# Reading nanobody mutations against a bacterial DUF2489 protein

The target is a bacterial DUF2489 domain-containing protein.

Target sequence: MQWEWLWGLGGLGIGGFIGFWLGRWRPRREEWNQAVQPLLSALVEAESDVARGERLALDPSLLDAFRQVASRREFYRFTSGVEYVNLQLAAAHAAHHDREERQLLLDQARVSLANLQDSLRRR

Starting nanobody, numbered sequentially rather than by an antibody scheme: QLQLVESGGGLVQAGGSMRLSCAASRNVDDYSMGWHRQAPGKQRELVAKIMRDLTLYADSVKGRFTISRDNTKNTVYLQMNSLKVEDTAVYYCAAEDAFEFKSYWGQGTQVTVSS

Folding the sequences together gives this model.
Amino acid sequence: MQWEWLWGLGGLGIGGFIGFWLGRWRPRREEWNQAVQPLLSALVEAESDVARGERLALDPSLLDAFRQVASRREFYRFTSGVEYVNLQLAAAHAAHHDREERQLLLDQARVSLANLQDSLRRR
Amino acid sequence: QLQLVESGGGLVQAGGSMRLSCAASRNVDDYSMGWHRQAPGKQRELVAKIMRDLTLYADSVKGRFTISRDNTKNTVYLQMNSLKVEDTAVYYCAAEDAFEFKSYWGQGTQVTVSS
């Protein structure tokens, strides 16, 4: 009978089990960051498009990934924010006859885009 | 479910003014609210949109129409001045809920501009 074997394995098993459990619990912040990173990258890549007055378009699959980690309120505020940027861009196009107003609206859209990026960085 | 009820439509002479109202059944402070219109045989078109502090108007109504909202009454208004026969249409209130990817529409109110 190899009972010392079982006693040794029991010690490793208990310690390993606790460590395994602790290692399996990821912080909500880390899970958030991993889920939103592609969306954040897409928003950063869109900065030049928005600066030129081009519509902010996001891949629906990136929004689906964000939906998995965001609360209902967080998701709604984000998608409402995207719509607001696109409305600012539409207003800038409508102001094509007034260069100063157009540029002001584009600048405001860039600020709104930055705020969207920051909302993803702050869990 | 959000319900939208338009009122204020009717018959008006060209050059006249009219105010449309859209009452929402609940708070819509964070919604994009707007007015669309559809003339017989034509596609529905955006007339005006309001979201937060931003307004947008179709070129054909810019300077004549004003969209506004009263968040304490959950109501959006369309003030229509210097009306033309071309403004004759059914006017619809719309609200967009980006969370559920839904648009909510009222039943519409007829505006008829006679020459």
């Amino acid at each position: 009978m190899q009972w010392e074997w079982l006693w040794g394995l029991g010690g490793l098993g208990i310690g390993g089990f606790i460590g395994f459990w602790l290692g399996r619990w990821r912080p909500r912040r880390e899970e958030w960051n991993q889920a939103v990173q592609p969306l954040l990258s897409a928003l950063v890549e869109a900065e030049s498009d928005v600066a030129r007055g081009e519509r902010l378009a996001l891949d629906p699959s990136l929004l689906d990934a964000f939906r998995q980690v965001a609360s209902r309120r967080e998701f709604y505020r984000f998608t409402s924010g995207v719509e607001y940027v696109n409305l600012q861009l539409a207003a800038a196009h409508a102001a094509h006859h007034d260069r100063e107003e157009r540029q002001l609206l584009l600048d405001q859209a860039r600020v709104s885009l930055a705020n969207l990026q920051d909302s993803l960085r702050r869990r | 479910q959000l319900q939208l009820v338009e009122s204020g439509g009717g018959l008006v002479q060209a050059g006249g003014s009219m105010r449309l109202s859209c009452a929402a059944s609940r708070n819509v402070d964070d919604y994009s609210m707007g007015w669309h219109r559809q003339a017989p045989g034509k596609q529905r078109e955006l007339v005006a949109k309001i979201m937060r502090d931003l307004t947008l108007y179709a070129d054909s109504v810019k300077g004549r129409f004003t969209i506004s909202r009263d968040n304490t009454k959950n109501t959006v208004y369309l003030q229509m001045n210097s009306l033309k026969v071309e403004d004759t249409a059914v006017y619809y209130c719309a609200a967009e809920d980006a969370f559920e990817f839904k648009s909510y529409w009222g039943q519409g109110t007829q505006v008829t501009v006679s020459s």

Every structure and binding outcome here comes from computation, not measurement.

## R52Q

With R52Q, affinity for the target will probably fall sharply. In the starting sequence, our working design for now, Arg52 of the binder's CDR2 loop rests against target Tyr84. With glutamine, no reliable binding pose emerges. Arginine's length, charge and flat guanidinium group may all suit this spot beside an aromatic ring, and it stays.

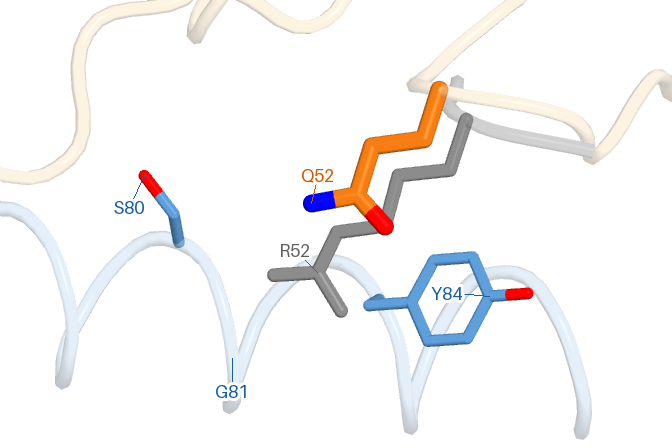
R52Q beside target Ser80, Gly81 and Tyr84, with the old side chain gray, the new one orange and target residues blue. Only one of the repeated predictions is pictured each time, with dashes for its possible hydrogen bonds; the text follows the consensus of the predictions, so the two can differ.

## R52K

Swap in R52K and the nanobody ends up a weaker predicted binder. Lysine keeps the positive charge near target Tyr84, yet the variant cannot be placed with confidence. Charge alone seems insufficient, which suggests that arginine's shape or hydrogen bonding also matters.

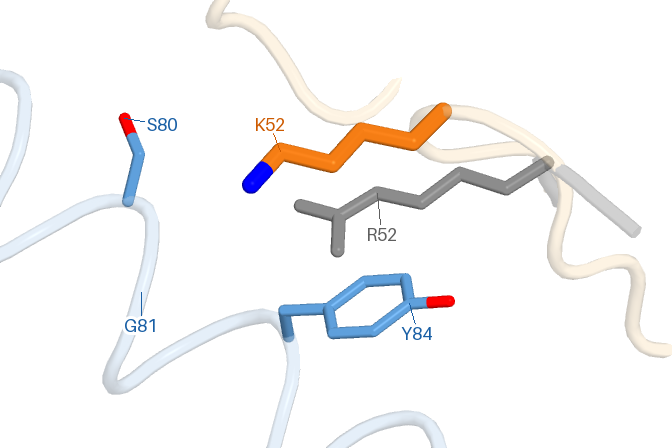
R52K with target Ser80, Gly81 and Tyr84.

## M51Y and L54I

For M51Y with L54I, predicted affinity is severely compromised. In the working design's CDR2, Met51 lies against target Ser80, Glu83 and Tyr84, while Leu54 covers target Tyr84, Leu87 and Gln88 along the same helix. The variant has no dependable pose. A rigid ring or a differently branched side chain could spoil this fit, but the pair cannot tell us which is responsible.

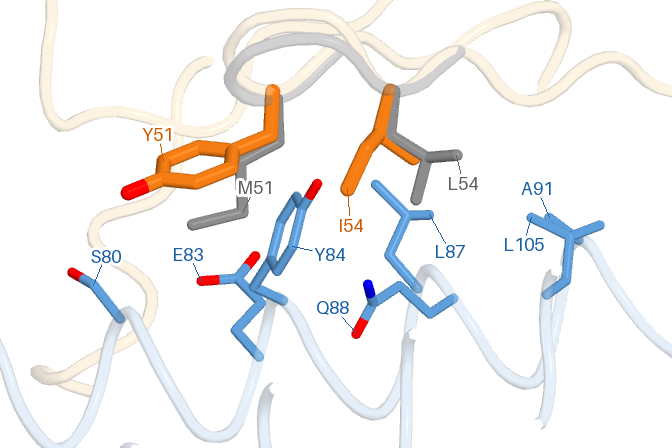
M51Y and L54I laid onto the working design's pose, near target Ser80, Glu83, Tyr84, Leu87 and Gln88.

## D30R and E96D

D30R with E96D leaves the nanobody about as good a binder in the prediction. In CDR1, Arg30 still leans on target Tyr76 but lacks the backbone hydrogen bond that Asp30 makes to it. In CDR3, Asp96 is shorter than glutamate but still holds a negative charge near target Glu83. The mutations could be individually neutral or could offset each other, and neither is kept.

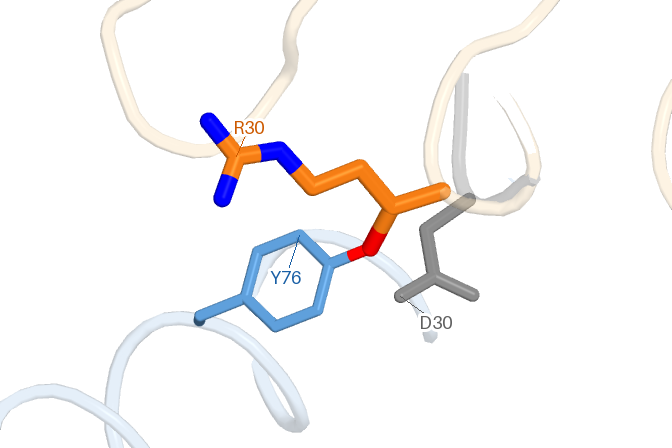
D30R beside target Tyr76, with the old binder laid onto the new pose.

## K49Y

Computed against the working design, K49Y is strongly negative for binding. Lys49 of CDR2 contacts target Leu87, whereas the tyrosine variant finds no convincing pose. Lysine offers a slim, flexible hydrocarbon stem with a charged tip, and a broad neutral ring may be a poor substitute for either part.

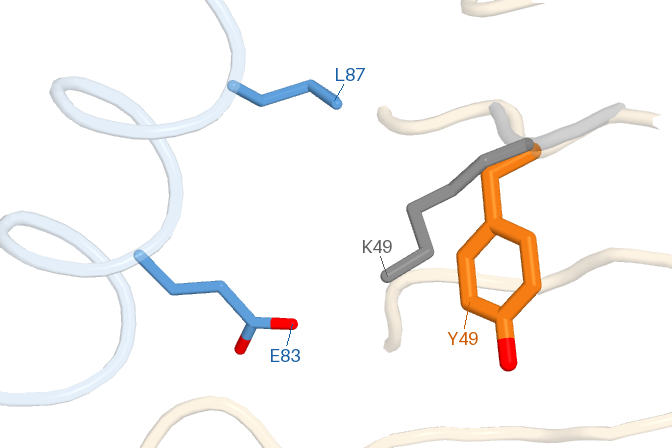
K49Y laid onto the working design's pose, with target Glu83 and Leu87.

## D97T

D97T is expected to put the binder on par with the working design. Asp97 of CDR3 only grazes target Tyr76, and Thr97 only grazes target Glu83. The neighboring binder residue, Ala98, loses its contact with target Thr79 at no evident net cost. Position 97 looks peripheral, and the aspartate remains.

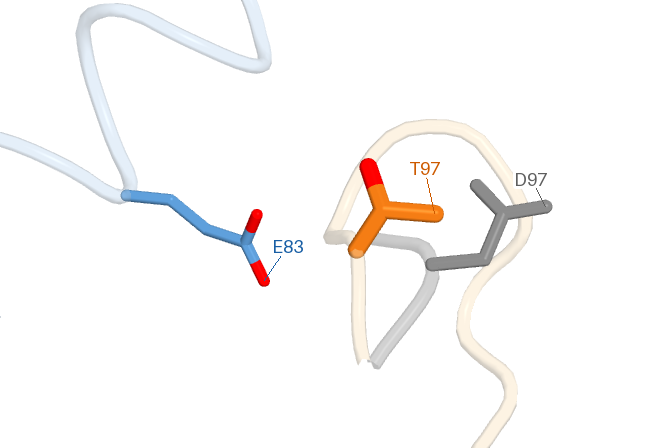
D97T near target Glu83, with the old binder laid onto the new pose.

## F99Y

With F99Y, predicted affinity increases. Phe99 of CDR3 sits against target Arg72, Phe75 and Tyr76. Tyrosine keeps the aromatic partners and trades packing on Arg72 for packing on target Arg67, with which it also forms side-chain and backbone hydrogen bonds. Binder Ala98 gains a backbone hydrogen bond to target Thr79.

The hydroxyl plausibly adds a polar attachment while preserving the ring's packing. F99Y joins the working design.

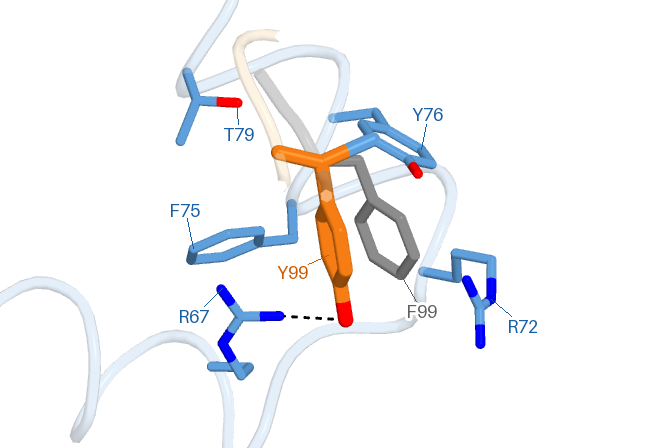
F99Y among target Arg67, Arg72, Phe75, Tyr76 and Thr79.

## F101L

Swap in F101L and the modelled binder ends up stronger. Phe101 of CDR3 scarcely reaches target Leu63, whereas leucine settles against target Thr79. Binder Ala98 gains contact with target Tyr76, although binder Leu56 loses touch with target Ala91. The smaller hydrophobic side chain may let the loop sit closer to the helix. F101L is carried forward alongside F99Y.

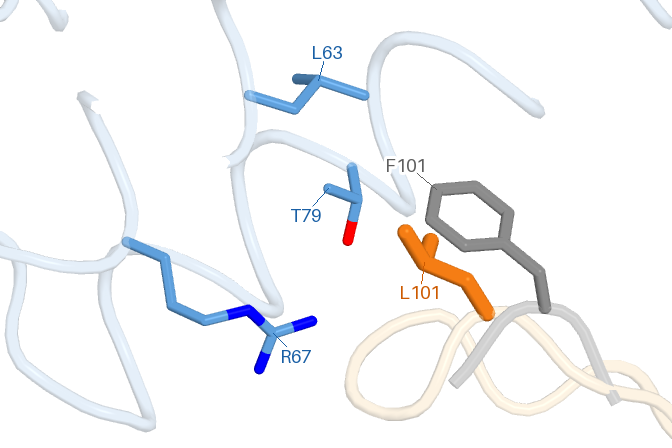
F101L with target Leu63, Arg67 and Thr79.

## M51Y

For M51Y alone, computed affinity is badly compromised. Methionine's fit against target Ser80, Glu83 and Tyr84 gives way to an uncertain pose, perhaps because a bulky ring cannot follow the surface as a flexible chain can. M51Y could therefore account for the earlier result with L54I, though the effect of L54I itself remains unknown.

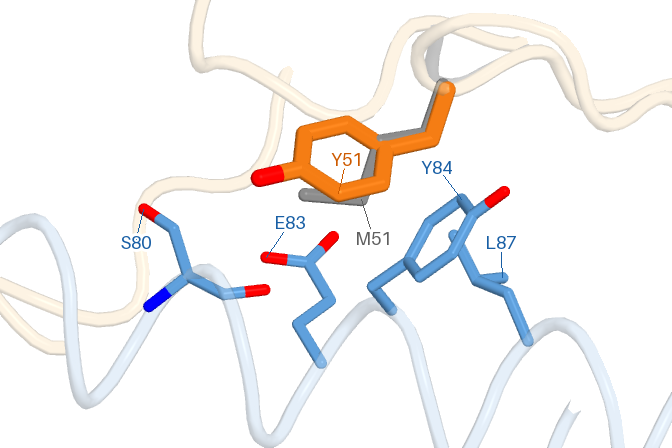
M51Y facing target Ser80, Glu83, Tyr84 and Leu87.

## D29I

D29I leaves predicted binding essentially unchanged. Neither aspartate nor isoleucine at this CDR1 position makes lasting contact with the target, which probably explains why so large a chemical change matters so little. The working design keeps Asp29.

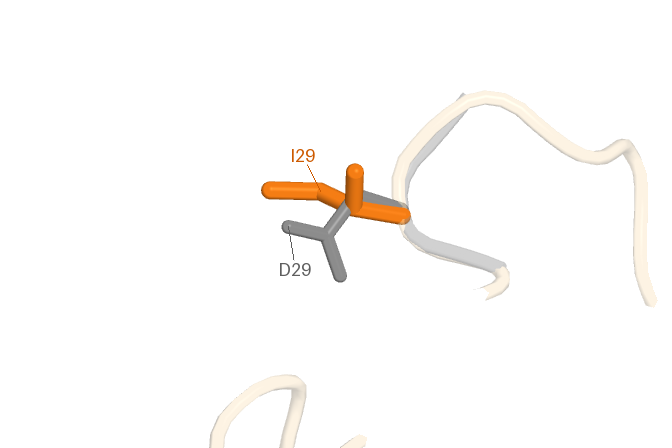
D29I with the old binder laid onto the new pose and no target residue close enough to draw.

## A98V

Compared with the working design, A98V is computed to be strongly unfavorable. Ala98 of CDR3 nestles against target Tyr76, Thr79 and Ser80, with a backbone hydrogen bond to Thr79. Valine touches target Thr79, Ser80 and Glu83, but both the Tyr76 contact and the hydrogen bond disappear. Its extra methyl groups likely hold the loop's backbone away from the helix.

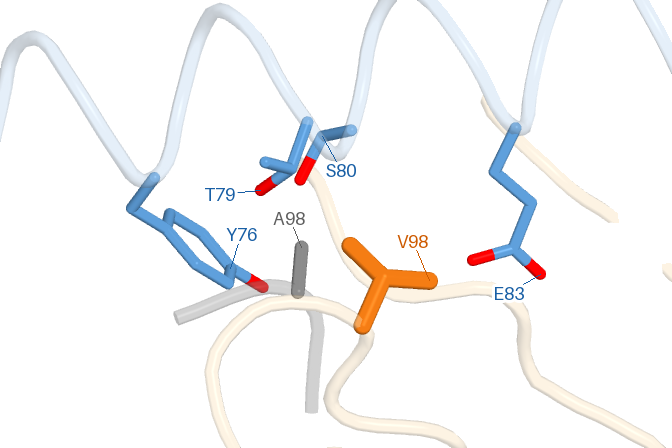
A98V against target Tyr76, Thr79, Ser80 and Glu83.

## R52F

R52F is predicted to make the binder far inferior to the working design. Where Arg52 contacts target Tyr84, Phe52 lies against target Arg73, Tyr76 and Arg77 and makes a backbone hydrogen bond to Tyr76. These contacts belong to a different binding pose, so they should not be read as additions to the old interface. A flat side chain without arginine's polar chemistry apparently does not suffice.

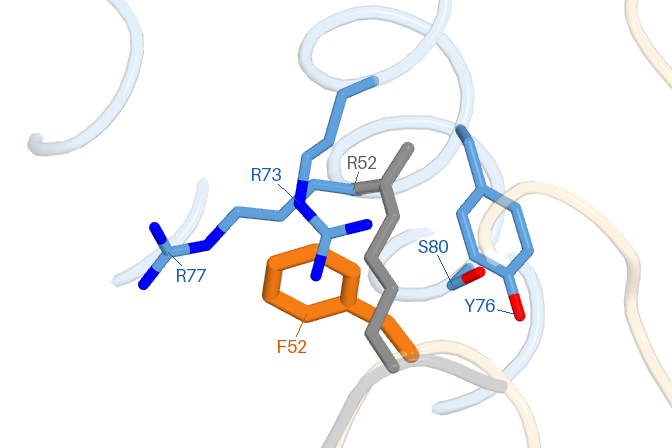
R52F with target Arg73, Tyr76, Arg77 and Ser80, the old binder laid onto the new pose.

## L56F

With L56F, affinity is expected to drop steeply. Leu56 of CDR2 meets a small hydrophobic patch formed by target Leu87 and Ala90, and the phenylalanine variant has no trustworthy pose. Both side chains are hydrophobic, so size or shape is the likelier problem. Leucine stays.

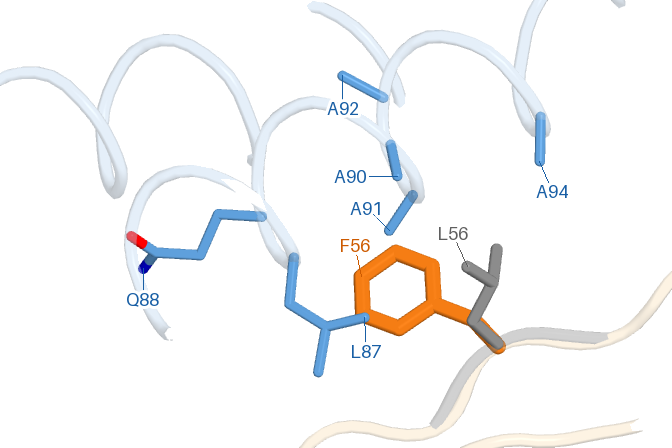
L56F laid onto the working design's pose, near target Leu87, Ala90, Ala91 and Ala94.

## E96Y and S103Y

Swap in E96Y and S103Y, both in CDR3, and the nanobody ends up a much stronger predicted binder. Tyr96 lies against target Glu83 as Glu96 does, but without the like charge. Ser103 has no stable target contact, and Tyr103 just brushes Glu83. Elsewhere, binder Lys49 gains a salt bridge to Glu83, and binder Arg52 gains a hydrogen bond to target Ser80.

Removing the binder's acid may relieve repulsion and favor the salt bridge. Because the mutations arrive together, however, neither can take the credit alone. Both enter the working design.

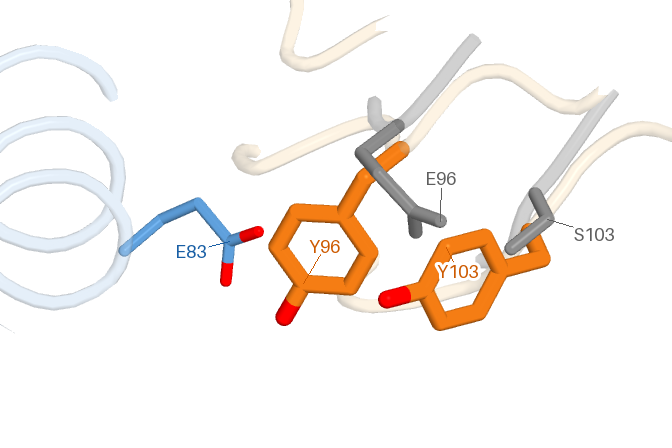
E96Y and S103Y around target Glu83.

## L101Y

For L101Y, predicted affinity is reduced. The CDR3 side chain leaves target Thr79 for target Leu63 and Phe75, and binder Tyr99 picks up packing and a hydrogen bond with target Arg67. Meanwhile, the salt bridge from binder Lys49 to target Glu83 and the hydrogen bond from binder Arg52 to target Ser80 vanish. As with phenylalanine, a ring here seems to seat the binder less well than leucine, which is retained.

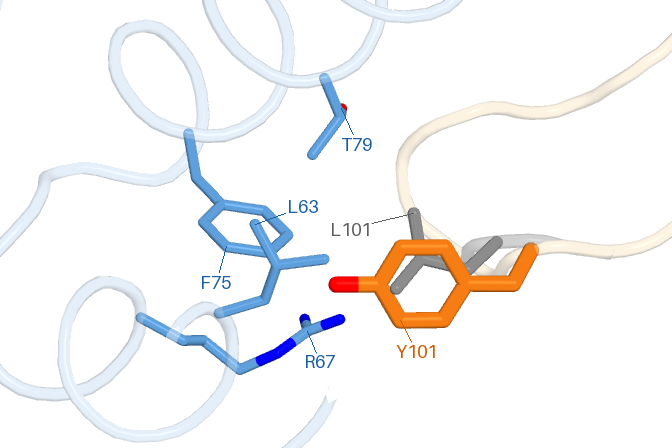
L101Y with target Leu63, Arg67, Phe75 and Thr79.

## Y96F

Y96F leaves the modelled nanobody about an equally good binder. Either ring at this CDR3 position rests against target Glu83, so the hydroxyl appears dispensable. That fits the idea that an uncharged side chain suits this spot, without revealing what binder Tyr103 contributes. The working design keeps Tyr96.

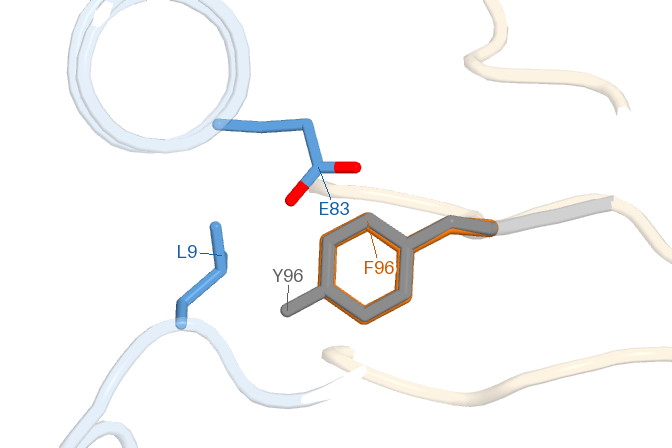
Y96F with target Leu9 and Glu83, the old binder laid onto the new pose.

## L54Y

Computed against the working design, L54Y is a large setback for binding. Tyr54 preserves the CDR2 leucine's contacts with target Tyr84, Leu87 and Gln88, reaches target Leu105, and hydrogen bonds to target Gln88 and Gln108. Binder Arg52 loses its hydrogen bond to target Ser80, but the contacts do not readily explain so large a decline. Leu54 stays.

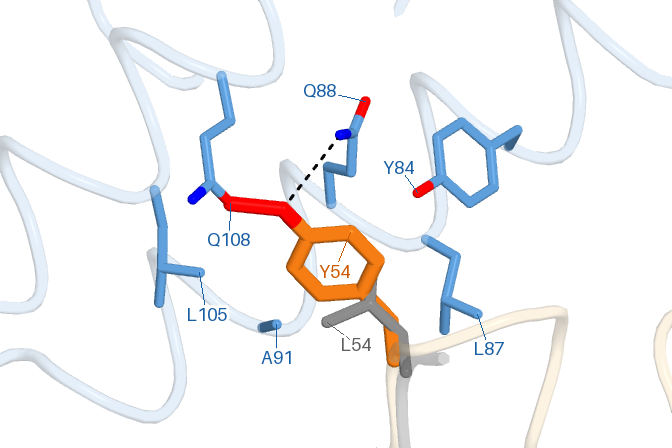
L54Y among target Tyr84, Leu87, Gln88, Leu105 and Gln108.

## The resulting design

The best design overall carries E96Y, F99Y, F101L and S103Y. It is predicted to bind far better than the start, with a confidently modelled interface.

Final sequence: QLQLVESGGGLVQAGGSMRLSCAASRNVDDYSMGWHRQAPGKQRELVAKIMRDLTLYADSVKGRFTISRDNTKNTVYLQMNSLKVEDTAVYYCAAYDAYELKYYWGQGTQVTVSS

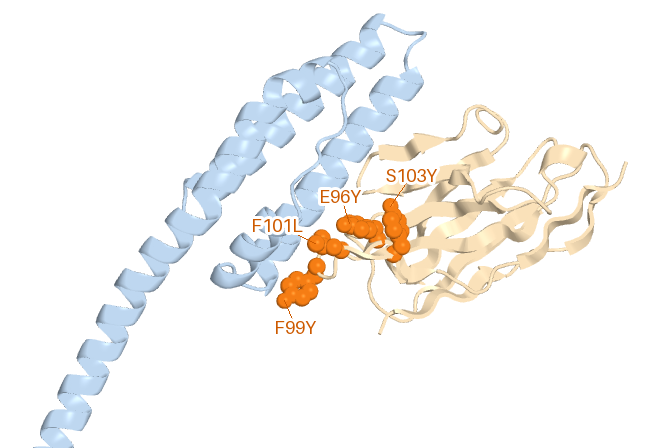
The whole final complex, with the target pale blue, the binder pale orange and side chains that differ from the start as orange spheres.

## What this target wants from a binder

The predictions favor a binder that fits closely along the target's helical surface from Arg72 to Ala90. In CDR2, they prefer flexible Met51 and aliphatic Leu54 and Leu56 around target Tyr84 and Leu87. They also favor Lys49, which pairs with target Glu83, and arginine specifically at 52, which engages target Ser80 and Tyr84. Binder Ser32 and Asp53 hydrogen bond to target Glu83 and Tyr84 respectively, though no variant tests them.

In CDR3, the favored arrangement has small Ala98 and aliphatic Leu101 against target Thr79, with Tyr99 lying on target Arg72 and Phe75 and making a backbone hydrogen bond to target Arg67. Beside target Glu83, it has a neutral ring at 96, either tyrosine or phenylalanine, seen only in company with Tyr103.

The predictions argue against aromatic replacements at binder positions 49, 51, 52, 54, 56 and 101, against extra bulk at 98, and probably against an acid at 96. Positions 29, 30 and 97 tolerate the mutations tried without benefiting from them. Above all, the predictions favor new contacts that leave the existing fit along the helix intact.